# Exploring an antibody interface with a DUF2000 protein

The target was a DUF2000 domain-containing protein from Bacillota: MNCTDKKCVIIIDKELPLGLIANTSAILGCTLGKSIGSIVGEDVSDIGNFPHKGIVKIPIPILSSTKNKIRDLYTIVKEKYSKEITIIDFNDIAQKCKIYDDYIQRLSCTDSSELNYLGICLYGSKKTITSLTGSLPTLK

The starting binder was an antibody Fv: VH: QVQLVQSGAEVKKPGASVKVSCKAFGYTDDHYYIHWVRQAPGQGLEWVGWIYPSVGLTNYAQKFQGRVTMTRDTSISTAYMELSRLRSDDTAVYYCARRGPGGKGTGIWGQGTMVTVSS VL: DIQMTQSPSSVSASVGDRVTIACRASESIYIALNWYQQRPGKAPQLLIYAASSLESGVPSRFSGSGSGTDFTLTINSLQPEDFATYYCQQEYNRKLTFGGGTKLEIK

Predicted complex (target, then binder):
């Protein structure tokens, strides 16, 4: 477990309906598992010798915020901390597009400050992530 | 409709500083980049930098590092560009600009502020 | 930094002509390219955004094309009011880089 210098948080727009909160967190988790090579552990057998698929090796607290604060945080990370923090987003264009090629086309002409973020995931420097997100409450 | 209105023309001596203002009308959202672009007489357009007013982040073109400071006052929806240690080749029209709503390009421009640097 | 090369630097044409202006980026900018018209003494006015999308209120005789590194602005059936300087501009990474401009002169 690598929890001494790395941290992962998900930050969700608290105004979303429950189904969108759940879906957004699931999508962010999928991308996180692909993007961070060793964040998922090996399969583990139970005492009855049934294998269980590996899960994340670190905690992923889910924090709540507002769409404007999430946009500001995305901007801060991208402009100042892109070398030490991996940031993953699920935005309103992604939510609305049914075909990934349409998503590519629409996102390519949109600035990041013009997006509404349903949620973001931060992974990287524990000190920096704690400094950026420490005031945010856990999603309830 | 979003509009950008800039402060009036300035005449300065070499070595002085100038501060140009850019006030936004038609919205209260400070979560957009405001760019500064200048144009010397008879010359092309040159990017100076940007400010993201909500949190005050800035990025300056290398040519202007150390001489330009961009600030804002979000209570009055106004961005500022201050250029110090003025030289005669800083004589230009200075524009503020931003992207249009709905994912459009940089289509919202202030009217420009002429800054003349002369002895 | 991304450099924008615009050609020609000037063109003379008659009313009714078709004019094409080229713009090349030093690296791929996908479709993050704008075209502007600037009349003397005025701020630049956006004509085309996202390489090919026409800004509201711009006459349909203006069109843009291209992606990646090579872009064109086309003016069909040139009108007297089209006398101006035209600039391409990229928005990749928010460092706005402009082409050198094309001065369109009406014969």
């Amino acid at each position: 477990m690598n929890c001494t210098d790395k941290k992962c948080v998900i930050i969700i727009d608290k105004e979303l309906p429950l189904g969108l909160i759940a879906n957004t967190s699931a999508i962010l988790g999928c991308t996180l598992g692909k993007s961070i090579g060793s964040i998922v552990g090996e399969d583990v057998s139970d005492i009855g010798n049934f294998p269980h698929k590996g899960i994340v090796k670190i905690p992923i607290p889910i924090l709540s915020s507002t769409k404007n604060k999430i946009r500001d945080l995305y901007t801060i990370v991208k402009e100042k901390y892109s070398k030490e923090i991996t940031i993953i987003d699920f935005n309103d264009i992604a939510q609305k597009c049914k075909i990934y090629d349409d998503y590519i086309q629409r996102l390519s002409c949109t600035d990041s400050s013009e997006l509404n973020y349903l949620g973001i995931c931060l992974y990287g420097s524990k000190k920096t992530i704690t400094s950026l997100t420490g005031s945010l409450p856990t999603l309830k | 409709q979003v509009q950008l209105v800039q402060s009036g023309a300035e005449v300065k001596k070499p070595g002085a500083s100038v501060k140009v203002s850019c006030k936004a009308f038609g919205y209260t959202d400070d979560h957009y980049y405001i760019h500064w672009v200048r144009q010397a007489p008879g010359q092309g357009l040159e990017w100076v930098g940007w400010i993201y007013p909500s949190v005050g982040l800035t990025n300056y073109a290398q040519k202007f590092q150390g001489r330009v400071t961009m600030t804002r006052d979000t209570s009055i929806s106004t961005a500022y560009m201050e250029l110090s240690r003025l030289r005669s080749d800083d004589t230009a029209v200075y524009y503020c600009a931003r992207r249009g709503p709905g994912g459009k390009g940089t289509g919202i421009w202030g009217q420009g502020t002429m800054v003349t640097v002369s002895s | 930094d991304i450099q924008m090369t615009q050609s020609p630097s000037s063109v003379s044409a008659s009313v009714g002509d078709r004019v094409t202006i080229a713009c090349r980026a030093s690296e791929s900018i996908y479709i993050a390219l704008n075209w502007y018209q600037q009349r003397p003494g005025k701020a630049p006015q956006l004509l085309i955004y996202a390489a090919s999308s026409l800004e509201s209120g711009v006459p349909s005789r203006f069109s843009g094309s291209g992606s990646g590194t090579d872009f064109t602005l086309t003016i069909n059936s040139l009108q007297p009011e089209d006398f101006a300087t035209y600039y391409c501009q990229q928005e990749y990474n928010r460092k706005l880089t402009f082409g050198g401009g094309t001065k369109l002169e009406i014969k």

The site was largely helical and rich in acidic residues. Heavy-chain loops gathered around the target's D72 and E79, covered T75 and I76 between them, and reached across to D111 and E114.

Antibody residues carry H: or L: for the heavy or light chain, target residues have no prefix, and numbering runs sequentially along each chain. Every structure and every shift in binding came from computation, with nothing measured.

## 1. H:H31R and H:Y32R

Together, H:H31R and H:Y32R were predicted to improve binding greatly. In CDR-H1, H:H31 had touched N68 and hydrogen-bonded to D72. The longer, positive arginine formed a salt bridge with D72, bonded to the N68 backbone and lay against R71, while H:D29 gained a salt bridge to R71.

H:R32 kept the tyrosine's contact with E114, though near the like charge of R71. The new network around H:R31 plausibly helped, but neither replacement was tested alone. Both entered the running best.

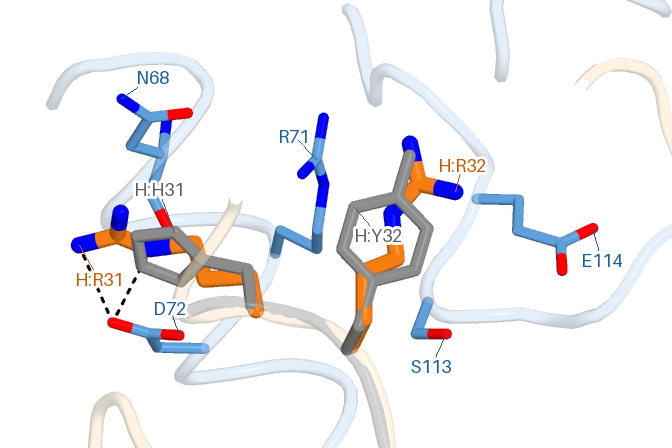
H:H31R and H:Y32R, with old side chains gray, new ones orange, and target residues including N68, D72 and E114 blue. Each close-up shows one of several predicted models, with close polar atoms joined by dashes; the description keeps to bonds found in a majority of the models.

## 2. H:R31H and L:S52D

The mutant combining H:R31H with L:S52D was predicted to impair binding. Histidine offered D72 only a hydrogen bond, and the N68 backbone bond and H:D29 salt bridge disappeared. Position L:52 made no lasting target contact either way, pointing to the lost arginine as the likelier cause.

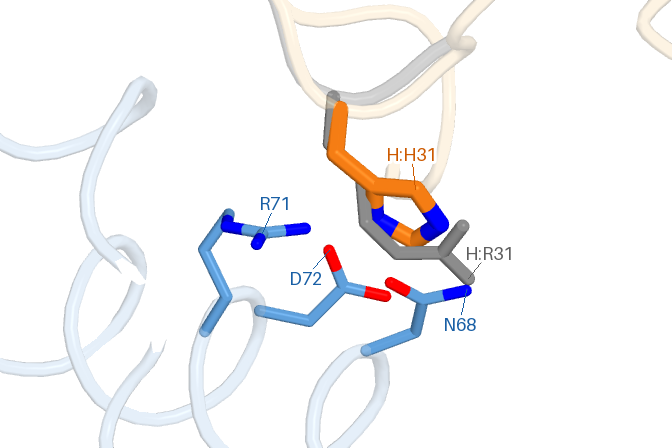
H:R31H beside the target's N68, R71 and D72.

## 3. H:R31Y and H:L57T

H:R31Y with H:L57T was predicted to impair binding severely. Tyrosine rested against N68 and R71, but the salt bridges to D72 and R71 were gone. In CDR-H2, threonine traded leucine's broad coverage of T75, I76, E79 and K80 for a hydrogen bond to E79. Either loss could have mattered.

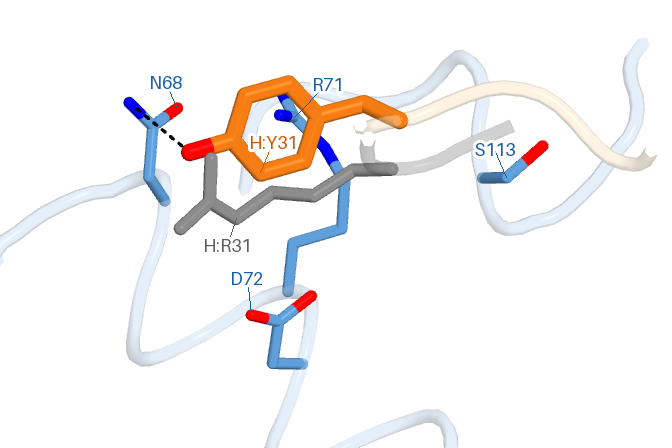
H:R31Y with N68, R71, D72 and S113.

## 4. H:D29I and L:R94F

For H:D29I and L:R94F, the prediction was greatly impaired binding. Hydrophobic side chains replaced an aspartate paired with R71 and an arginine paired with E79 and D111. The mutant could not be placed reliably on the target, so its contacts remained unknown.

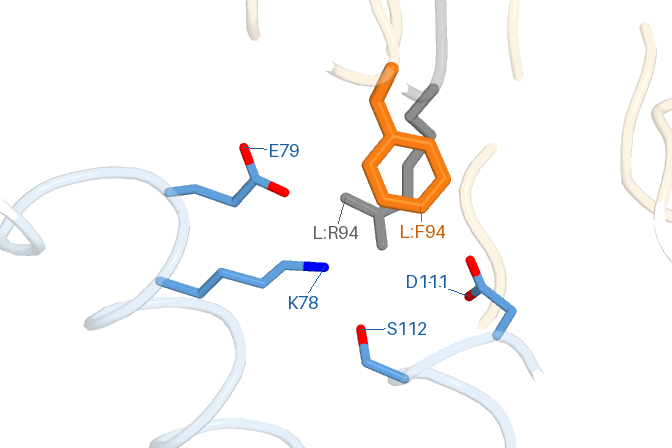
L:R94F near K78, E79, D111 and S112.

## 5. H:R32I and H:R99E

Introducing H:R32I and H:R99E was predicted to impair binding sharply. In CDR-H3, H:R99 had paired with E114 and bonded to the C109 backbone. Glutamate found a hydrogen bond to S113 but put negative charge beside D111, probably causing repulsion. Isoleucine at H:32 also lost touch with E114.

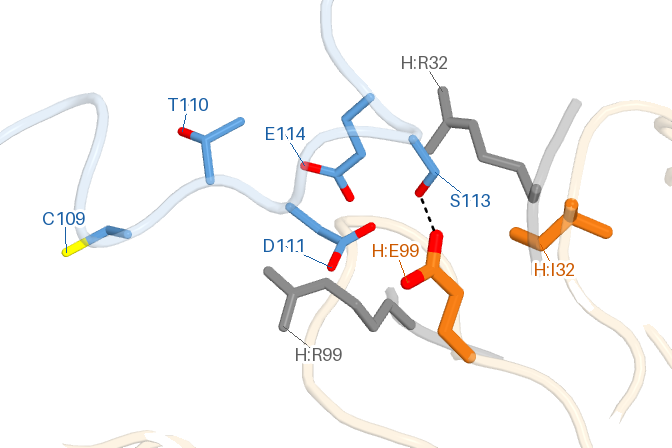
H:R99E and H:R32I with C109, D111, S113 and E114.

## 6. H:R32S and H:G103N

H:R32S plus H:G103N was predicted to impair binding substantially. The short serine no longer reached E114, and H:D29 lost its bridge to R71. Asparagine settled against T110, where glycine had only grazed nearby residues, and L:I31 met C109, but these additions apparently did not compensate.

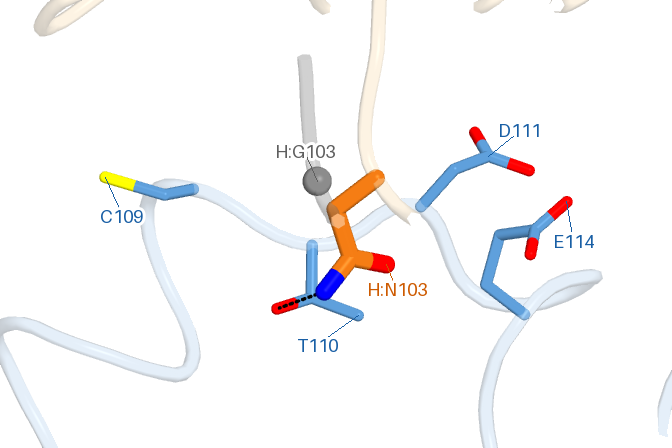
H:G103N beside C109, T110, D111 and E114.

## 7. H:S54K and L:Y30T

With H:S54K and L:Y30T, predicted binding was heavily impaired. The small serine had hydrogen-bonded to D72, while the tyrosine had just brushed S108. Lysine may have been too long for that spot despite its complementary charge, but the modelled complex was too uncertain to tell.

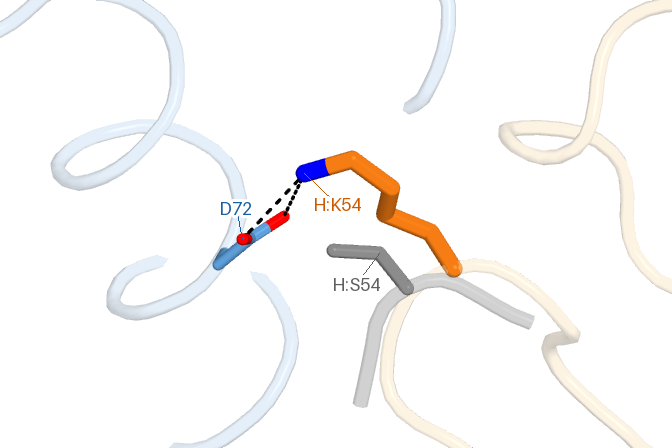
H:S54K and the target's D72.

## 8. H:P101D and L:R94G

The pair H:P101D and L:R94G was predicted to improve binding. Glycine in CDR-L3 gave up salt bridges to E79 and D111 and a hydrogen bond to S112, while neither residue at H:101 held a persistent contact. Elsewhere, L:Y30 gained a hydrogen bond to S108.

These contacts did not readily explain the gain, although removing proline and adding glycine might have let the loops settle differently. Both replacements joined the running best.

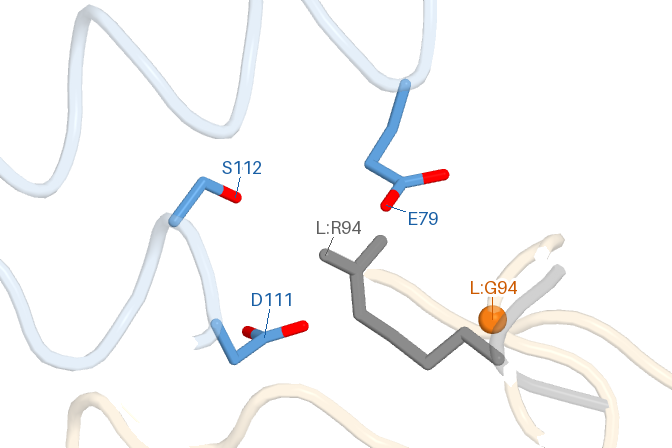
L:R94G with E79, D111 and S112.

## 9. H:V55L and H:K104R

H:V55L and H:K104R were predicted to leave binding essentially unchanged. Leucine kept valine's contact with D72 but shifted from I76 to T75. H:Y52 gained a hydrogen bond to T75 as H:L57 lost contact there, and H:104 still only skimmed C109. The exchanges seemed to cancel, and the running best stood.

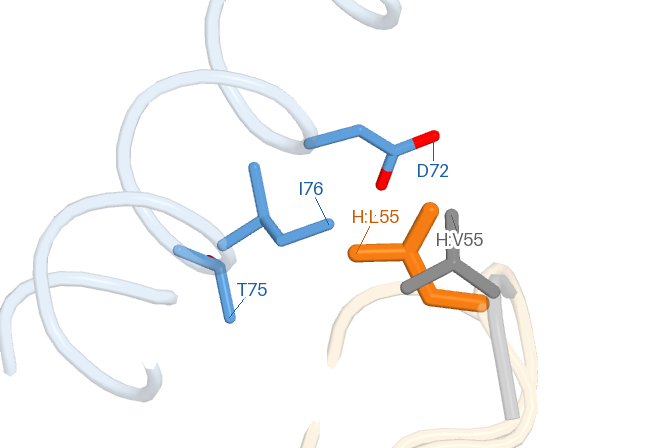
H:V55L beside D72, T75 and I76.

## 10. H:K104R and L:E55A

Combining H:K104R with L:E55A was predicted to impair binding. Neither position had much direct contact before or after. However, H:R32 slipped from E114, and H:L57 from T75 and I76, suggesting an indirect effect on how the loops sat.

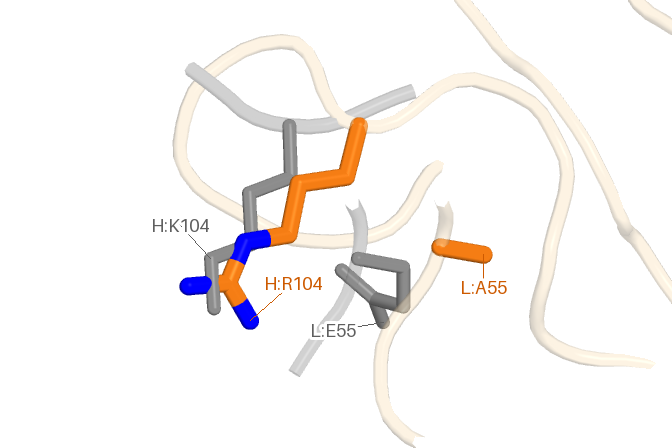
H:K104R and L:E55A, with no target residue near enough to draw.

## 11. H:R31H and H:R32S

H:R31H alongside H:R32S was predicted to impair binding greatly. Histidine hydrogen-bonded to D72 and serine to E114, but the salt bridges from H:31 to D72 and from H:R99 to E114 vanished. Neutral hydrogen bonds appeared to be poor substitutes for charge pairing at these acids.

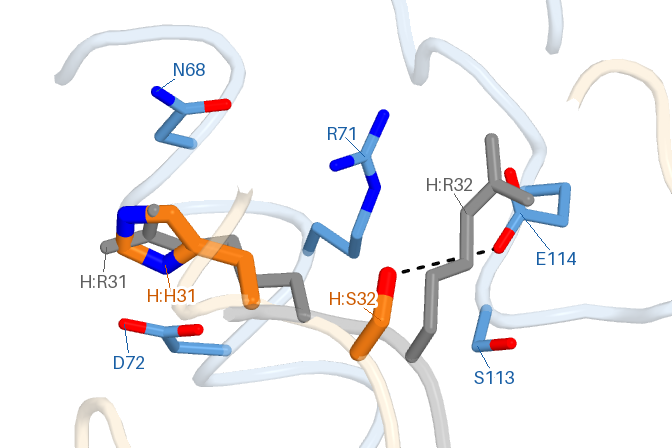
H:R31H and H:R32S with N68, D72 and E114.

## 12. H:R31H and L:S52D

H:R31H and L:S52D, now applied to the newer running best, were predicted to impair binding severely. Histidine made a backbone hydrogen bond to R71 but again lacked the D72 salt bridge and the N68 backbone bond. L:D52 found no stable partner on the target, and L:Y30 lost its bond to S108.

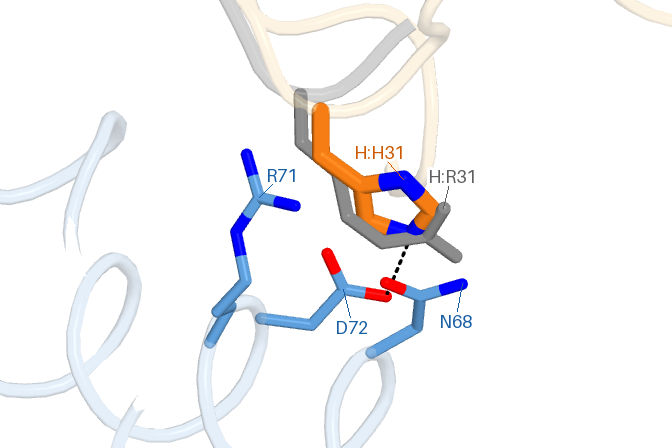
H:R31H against N68, R71 and D72.

## 13. H:R31Y and H:R32T

The replacements H:R31Y and H:R32T were predicted to impair binding by a wide margin. Tyrosine lay against N68 and R71 without engaging D72, and threonine left E114 for a glancing contact with S113. Both positions thus lost their acidic partners, and the H:D29 bridge went too.

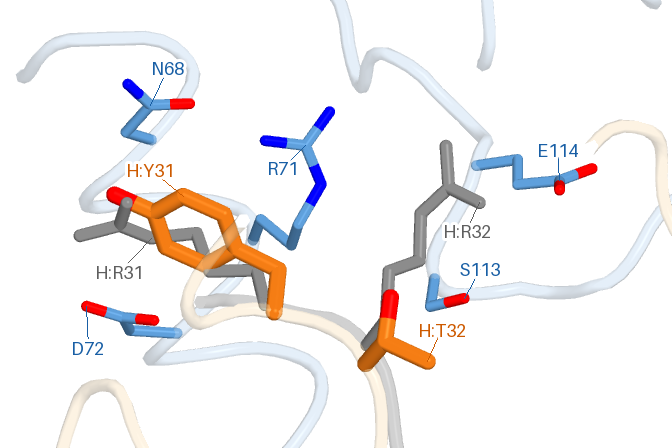
H:R31Y and H:R32T near R71, D72, S113 and E114.

## 14. H:R31P and H:G103Y

For H:R31P with H:G103Y, the prediction was strongly impaired binding. Proline, unable to donate a hydrogen bond, kept only the R71 contact. The new tyrosine bonded to D92 and leaned on I93 and T110, and H:R32 paired with E114. Those gains may have been outweighed by the lost network around H:31.

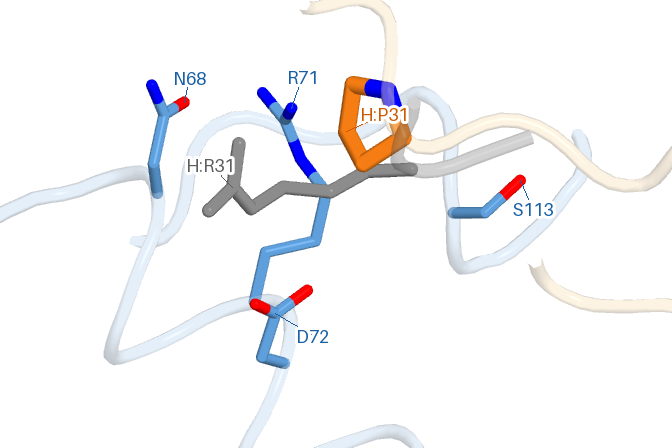
H:R31P with N68, R71, D72 and S113.

## 15. H:R31H and H:S54K

Making H:R31H and H:S54K together was predicted to impair binding drastically. Both the arginine and the serine had engaged D72, so this mutant altered two partners of one aspartate. No dependable arrangement emerged to show what the new side chains did.

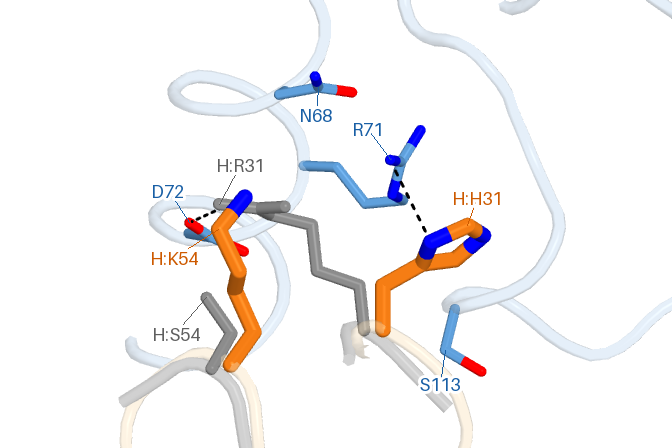
H:R31H and H:S54K near N68, R71 and D72.

## 16. H:R31Y and H:V55I

H:R31Y paired with H:V55I was predicted to impair binding greatly. Isoleucine preserved valine's contacts with D72 and I76. Tyrosine touched the same residues as arginine but lacked its salt bridge and backbone bond, and the H:D29 bridge was lost. Although H:R32 gained a bridge to E114, packing alone at H:31 seemed insufficient.

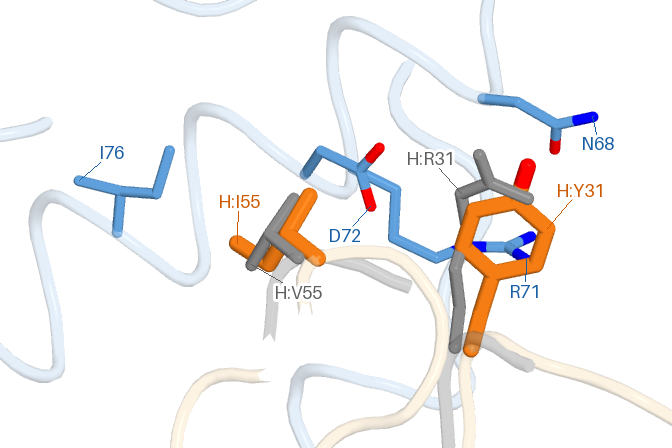
H:R31Y and H:V55I with N68, R71, D72 and I76.

## What the predictions favored

The best design overall was mutant 8: VH: QVQLVQSGAEVKKPGASVKVSCKAFGYTDDRRYIHWVRQAPGQGLEWVGWIYPSVGLTNYAQKFQGRVTMTRDTSISTAYMELSRLRSDDTAVYYCARRGDGGKGTGIWGQGTMVTVSS VL: DIQMTQSPSSVSASVGDRVTIACRASESIYIALNWYQQRPGKAPQLLIYAASSLESGVPSRFSGSGSGTDFTLTINSLQPEDFATYYCQQEYNGKLTFGGGTKLEIK

It carried H:H31R, H:Y32R, H:P101D and L:R94G, which together were predicted to improve binding greatly over the start, with a confidently modelled interface.

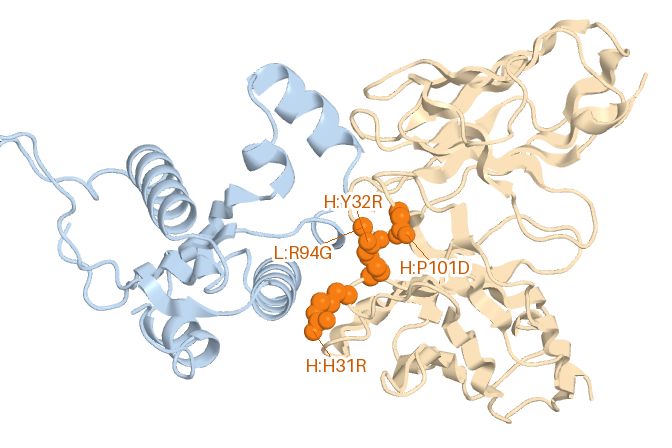
The final complex, with the target pale blue, the binder pale orange, and side chains that differ from the start as orange spheres.

The predictions favored arginine at H:31, reaching both D72 and the N68 backbone, with an acidic H:D29 opposite R71. They also favored arginines at H:32 and H:99 facing E114. The retained core placed hydrogen-bond donors H:Y52 and H:S54 at D72, aromatic H:Y33 and H:W50 at E79, and aliphatic H:V55 and H:L57 over I76, with leucine tolerated at H:55. In the light chain, L:Y30 bonded to S108, while the L:R94 salt bridges appeared dispensable alongside H:P101D.

Because replacements came in pairs, preferences at single positions remained inferences. Within that limit, the predictions argued against histidine, tyrosine or proline at H:31, shorter neutral residues at H:32, lysine at H:54, threonine at H:57, and negative charge at H:99 beside the target's acidic D111.